Our target is large ribosomal subunit protein uL23, from the Asgard group.

Target sequence: MRDPNLIVLGPVVTEASLDAVDNENKLTFFVARDANKNTIKWAVETLYDVVVEKVNTLILPDGRKKAFVRLAPEYSAADVATQLGIF

Starting minibinder sequence: SEFERRVEKVERKVRKLMKRKGVEDEEFIRLILKLVRLFLKYSSKVKDEKELRKRLEMRDNFLRNLIREKDPEDADEITDKIMEYIREFLSQ

Folding the sequences together gives this model.
Amino acid sequence: MRDPNLIVLGPVVTEASLDAVDNENKLTFFVARDANKNTIKWAVETLYDVVVEKVNTLILPDGRKKAFVRLAPEYSAADVATQLGIF
Amino acid sequence: SEFERRVEKVERKVRKLMKRKGVEDEEFIRLILKLVRLFLKYSSKVKDEKELRKRLEMRDNFLRNLIREKDPEDADEITDKIMEYIREFLSQ
């Protein structure tokens, strides 16, 4: 496994991604293009000491990869967002 | 509620400030307002002065970098004023 900081590149900060934190317990990140969902789950869990319930990904037209990471109910995406300085 | 009323007052001040400084991108203004609202919501209960100071520094850095990318001319002045409004809110 690579350094998780090389997998999770930074938060996506938009009105929609901020809403998803409160409404869906979901964080949105830019991630390494070659990272699969299992690698992303591992990296997020390692970086933030959480359990990830589900990862969805998509590739943007500019080639960047976004990951939508829903945390297990026992964990708060808002707490992670606070840790990131977004909240 | 009183909390919501106080938050809305800060949002109006921030919107007025940004418009006065020539920020015209409404989507960007709404993003900044949402970031301010969420910070006030999640940091208003923090009683540990060291933790609050850390959160305020992170918020300052985050907003400053974001606003500099969008409109660098007045970014520092806009950020300083927003942080003043935030600190005033939290001191009450």

Every structure and every change in binding here comes from computation, not measurement.

## Trial 1: Position 34

We begin with histidine in place of the binder's Lys34, which is predicted to impair binding severely. Lysine lies against the target's Glu15 and Leu18 and forms a salt bridge with Asp19. Histidine keeps Leu18 and hydrogen-bonds to Asp19, but it is mostly neutral, so the missing charge probably matters.

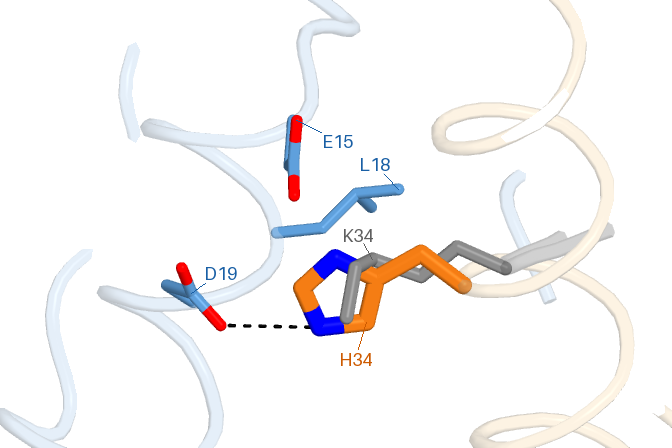
Histidine (orange) in place of binder Lys34 (gray), with target Glu15, Leu18 and Asp19 (blue). Only one of the repeated predictions is pictured each time, with dashes for its possible hydrogen bonds; the description keeps to bonds found in a majority of the models.

## Trial 2: Position 30

One turn back along helix 2, histidine in place of Arg30 gives a predicted loss. Arginine makes a salt bridge with the target's Glu15, whereas histidine hardly reaches it. It seems to lack both the length and the charge.

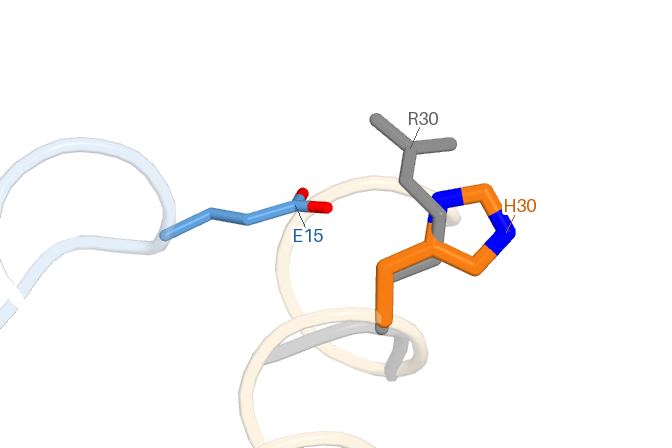
Histidine in place of binder Arg30, beside target Glu15.

## Trial 3: Position 42

Phenylalanine in place of Tyr42 is computed to be unfavorable. Only a hydroxyl is removed, but with it go the hydrogen bond to the target's Asp22 and the packing against Phe87, leaving Ala78. That bond may also hold the ring in position.

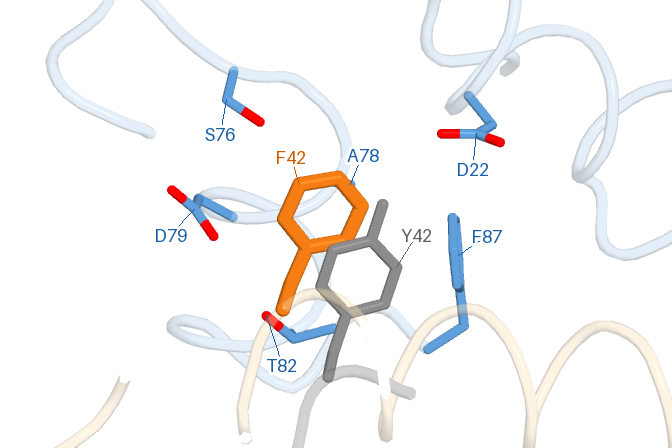
Phenylalanine in place of binder Tyr42, with target Asp22, Ala78 and Phe87.

## Trial 4: Position 34

Now take tyrosine in place of Lys34: a large predicted loss. Like histidine, it touches the target's Leu18 and hydrogen-bonds to Asp19, giving up the salt bridge and the Glu15 contact. Apparently a neutral hydrogen bond cannot stand in for a charge on this acidic stretch.

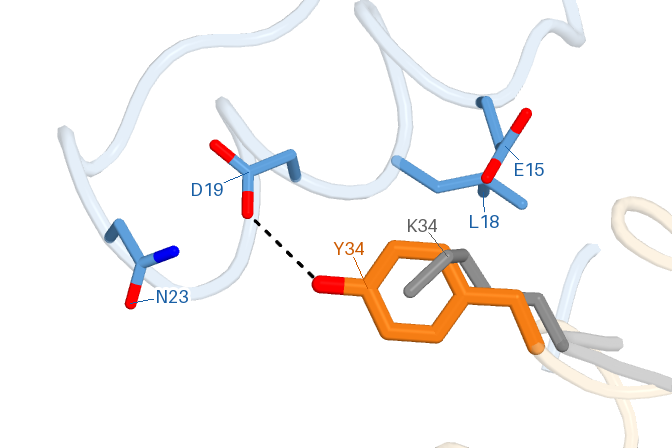
Tyrosine in place of binder Lys34, with target Glu15, Leu18 and Asp19.

## Trial 5: Positions 31, 34 and 38

Glutamate in place of Leu31, serine in place of Lys34 and valine in place of Leu38 are together predicted to diminish binding sharply. The variant cannot be placed reliably, so we know only the old contacts, which spanned the target's Val13, Thr14, Glu15, Leu18, Asp19 and Phe87. Lost charge and lost nonpolar surface could both contribute.

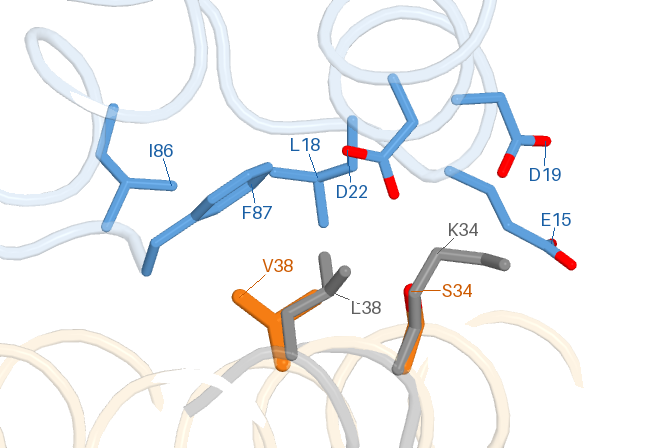
Valine in place of binder Leu38 and serine in place of Lys34, overlaid on the earlier design's pose, near target Leu18, Asp19 and Phe87.

## Trial 6: Positions 31, 34 and 62

Next come phenylalanine in place of Leu31, tyrosine in place of Lys34 and histidine in place of Phe62, a set computed to be highly unfavorable. The modelled complex is too uncertain to show new contacts. Tyr34 alone already gave a large loss, so we learn little about its companions.

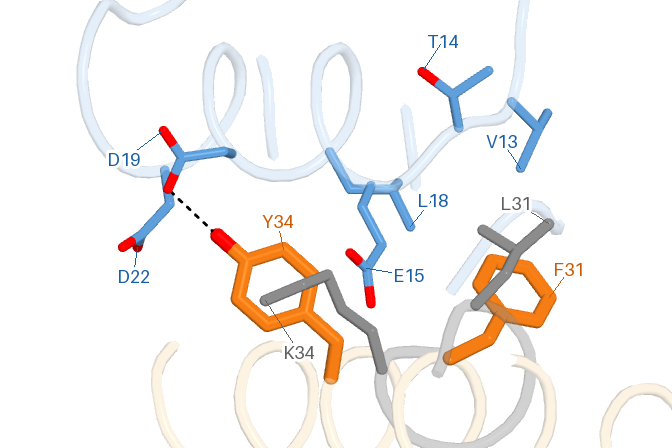
Tyrosine in place of binder Lys34 and phenylalanine in place of Leu31, near target Val13, Leu18 and Asp19.

## Trial 7: Position 59

On helix 3, asparagine in place of Arg59 is predicted to improve binding. Arginine hydrogen-bonds to the backbone of the target's Gly85, Ile86 and Phe87; asparagine simply rests against Phe87. Elsewhere, binder Arg30 gains packing with target Glu15, and binder Phe62 with target Gly85. The contacts give no clear explanation, though a shorter side chain may let the helices settle. Asn59 joins the best design so far.

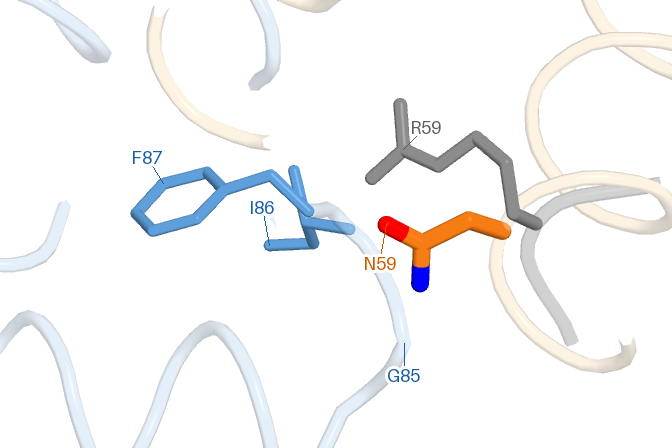
Asparagine in place of binder Arg59, with target Gly85, Ile86 and Phe87.

## Trial 8: Positions 34, 55 and 62

With glycine in place of Lys34, leucine in place of Arg55 and isoleucine in place of Phe62, we get a large predicted loss. No dependable arrangement of the complex emerges. Glycine cannot form the salt bridge to the target's Asp19 and tends to destabilize helices, but the other substitutions may disturb contacts with target Thr82, Val13 and Ile86.

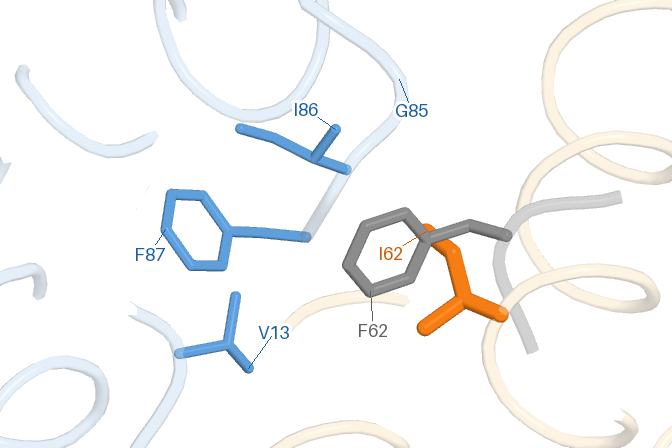
Isoleucine in place of binder Phe62, with target Val13, Gly85 and Ile86.

## Trial 9: Positions 30, 41 and 42

Tyrosine in place of Arg30, arginine in place of Lys41 and histidine in place of Tyr42 are predicted to impair binding. Tyr30 touches the target's Glu15 without a salt bridge, Arg41 loses lysine's bridge to target Asp22, and His42 keeps only target Phe87. Several polar links vanish together, so we cannot apportion the loss.

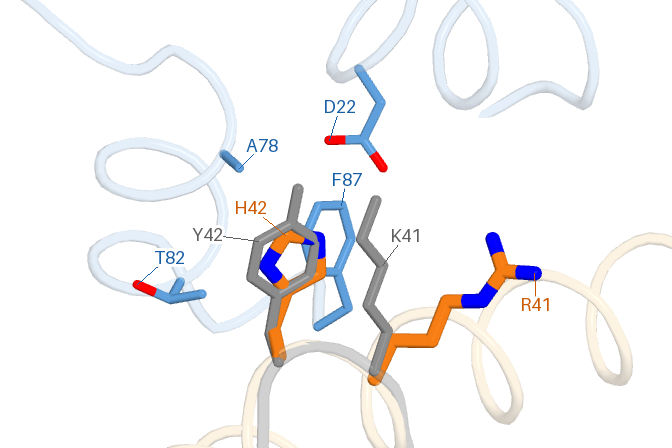
Histidine in place of binder Tyr42 and arginine in place of Lys41, with target Asp22, Ala78 and Phe87.

## Trial 10: Positions 38, 55 and 58

Consider tyrosine in place of Leu38, leucine in place of Arg55 and alanine in place of Met58. The combination is computed to be strongly unfavorable. Tyr38 keeps leucine's partners, the target's Leu18 and Phe87, and adds hydrogen bonds to Asp22 and the Leu18 backbone. But binder positions 55 and 58 now only graze their former partners, target Thr82 and Gly85, so the cost may lie on helix 3.

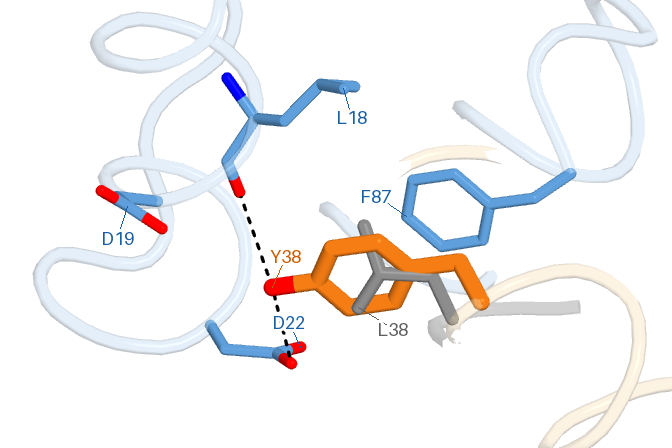
Tyrosine in place of binder Leu38, with target Leu18, Asp19, Asp22 and Phe87.

## Trial 11: Position 38

On its own, valine in place of Leu38 is predicted to diminish binding greatly. Leucine spans the target's Leu18 and Phe87, while the shorter valine reaches only Phe87. Nearby contacts shift too, but the simplest reading is that this position needs to reach both.

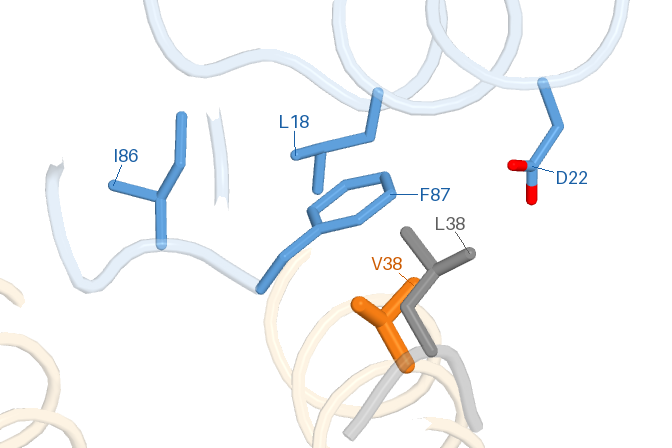
Valine in place of binder Leu38, with target Leu18 and Phe87.

## Trial 12: Position 55

Valine in place of Arg55 brings a large predicted loss. Arginine lies against the target's Thr82, and valine finds no lasting partner. Reach may be what counts, although charge and helix preference also change. This makes Leu55 a plausible contributor to the loss in trial 10.

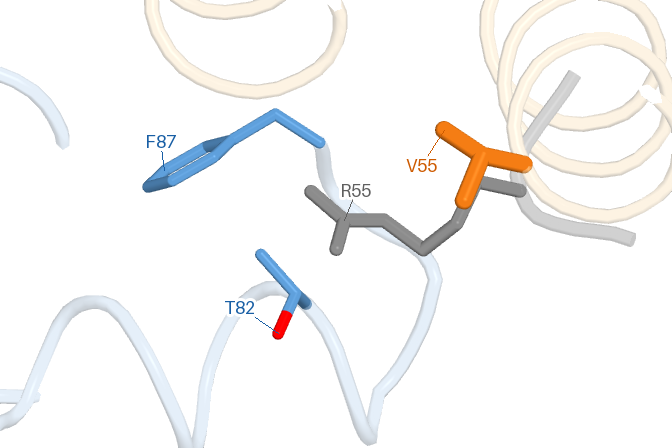
Valine in place of binder Arg55, with target Thr82 and Phe87.

## Trial 13: Position 62

Tryptophan in place of Phe62 is computed to be unfavorable. It keeps the target's Val13, Gly85 and Ile86, adds Pro11, and hydrogen-bonds to the backbone of Leu84 and Gly85. The contacts do not explain this result, and they remind us that touching more need not help.

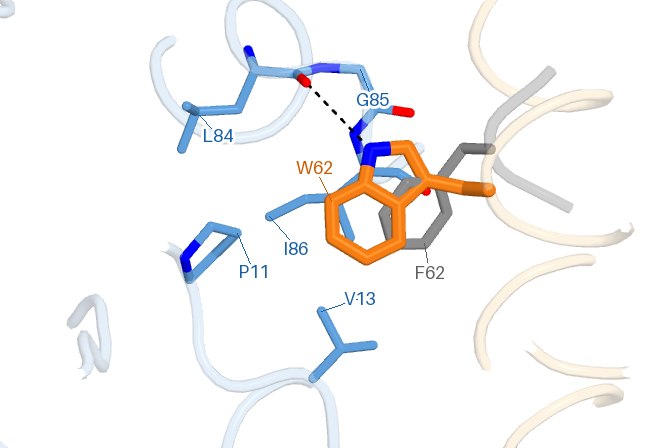
Tryptophan in place of binder Phe62, with target Pro11, Val13, Leu84, Gly85 and Ile86.

## Trial 14: Position 30

Leucine in place of Arg30 is predicted to impair binding. The salt bridge to the target's Glu15 gives way to a glancing contact. As with histidine, the likely cause is the absence of a long, positive side chain.

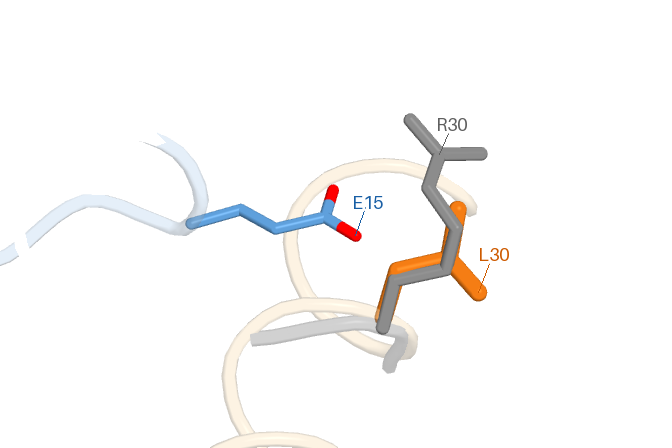
Leucine in place of binder Arg30, beside target Glu15.

## Trial 15: Positions 38, 58 and 66

Now consider tyrosine in place of Leu38, alanine in place of Met58 and phenylalanine in place of Leu66. Together they are predicted to boost binding. Tyr38 keeps the target's Leu18 and Phe87, adds Asp22 and hydrogen-bonds to Asp19. Ala58 largely lets go of target Gly85, while Phe66 reaches target Val13, where leucine had no stable contact.

Compared with trial 10, Arg55 stays and Phe66 is new, and either could account for the reversal. All three substitutions enter the best design so far.

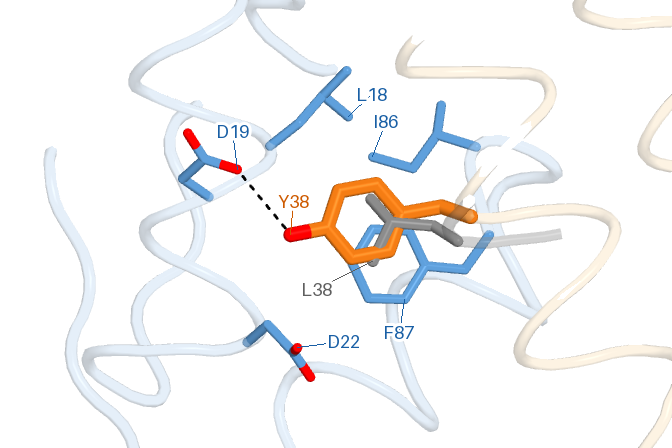
Tyrosine in place of binder Leu38, with target Leu18, Asp19, Asp22 and Phe87.

## Trial 16: Position 39

Methionine in place of Phe39 leaves predicted binding essentially unchanged. Both side chains sit against the target's Ile86 and Phe87, suggesting that nonpolar bulk suffices here without a ring. Phe39 stays.

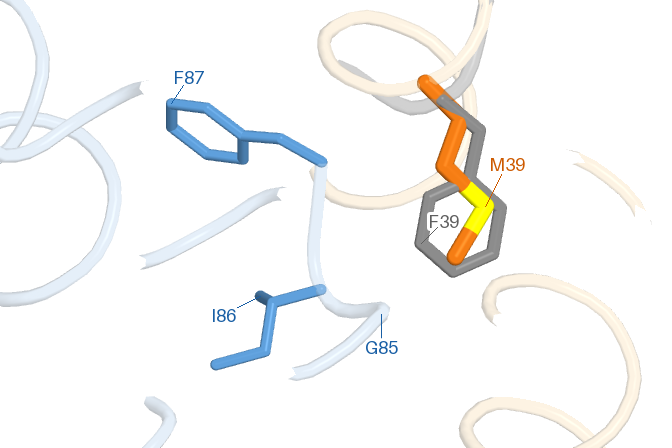
Methionine in place of binder Phe39, with target Ile86 and Phe87.

## Trial 17: Position 35

Methionine in place of Leu35 yields a predicted gain. Leucine touches the target's Val13, Leu18 and Ile86, and methionine only Val13. Around it, however, binder Lys34 gains a salt bridge to target Glu15, and binder Leu31 and Tyr38 gain packing against target Leu18 and Asp19, respectively. Some contacts with the target's tail are lost. Perhaps flexible methionine lets helix 2 sit better along the acidic stretch. Met35 is kept.

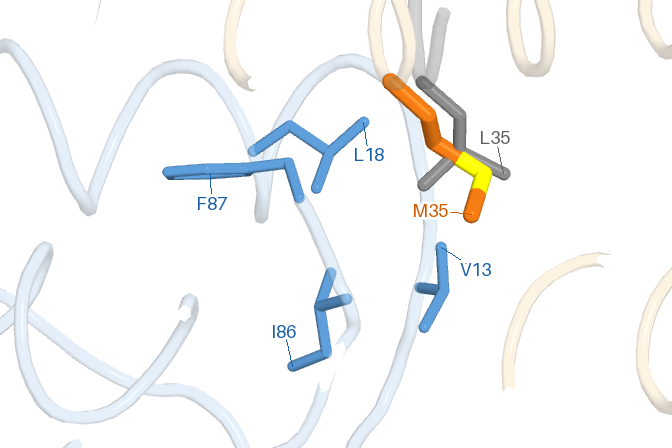
Methionine in place of binder Leu35, with target Val13, Leu18 and Ile86.

## What this target wants

The best design overall carries Met35, Tyr38, Ala58, Asn59 and Phe66. Its interface is modelled with confidence, and its predicted gain over the start is large.

Final sequence: SEFERRVEKVERKVRKLMKRKGVEDEEFIRLILKMVRYFLKYSSKVKDEKELRKRLEANDNFLRNFIREKDPEDADEITDKIMEYIREFLSQ

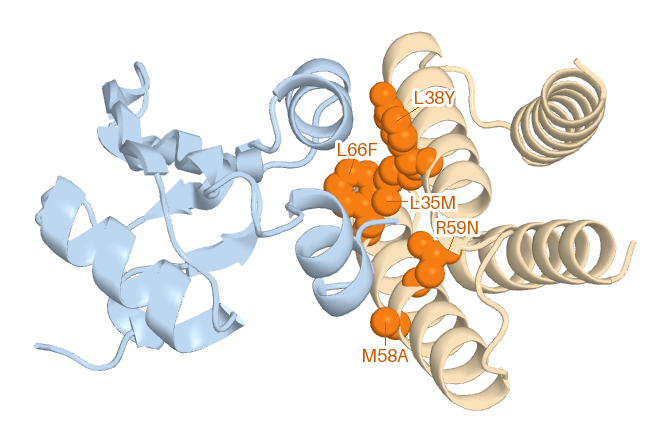
The final complex, with the target pale blue, the binder pale orange and side chains that differ from the start as orange spheres.

So what do the predictions favor? Facing the target's acidic Glu15, Asp19 and Asp22, they favor long, positive binder side chains: Lys34 above all, Arg30, and probably Lys41, which was never changed alone. Binder position 42 does better with tyrosine's hydroxyl directed at target Asp22.

Over the target's nonpolar Val13, Leu18, Ile86 and Phe87, they favor hydrophobic cover from binder positions 31, 35, 38, 39, 62 and 66. Position 38 appears to need the reach of leucine or tyrosine, 35 prefers methionine to leucine, 39 accepts phenylalanine or methionine, and 62 prefers phenylalanine to tryptophan. Toward the target's C-terminus, they favor arginine at binder position 55 but the smaller asparagine at 59. Tyr38, Ala58 and Phe66 are supported only as a group.

The predictions argue against neutral residues at binder positions 30 and 34, short valines at 38 and 55, and extra bulk at 62, even when it adds contacts.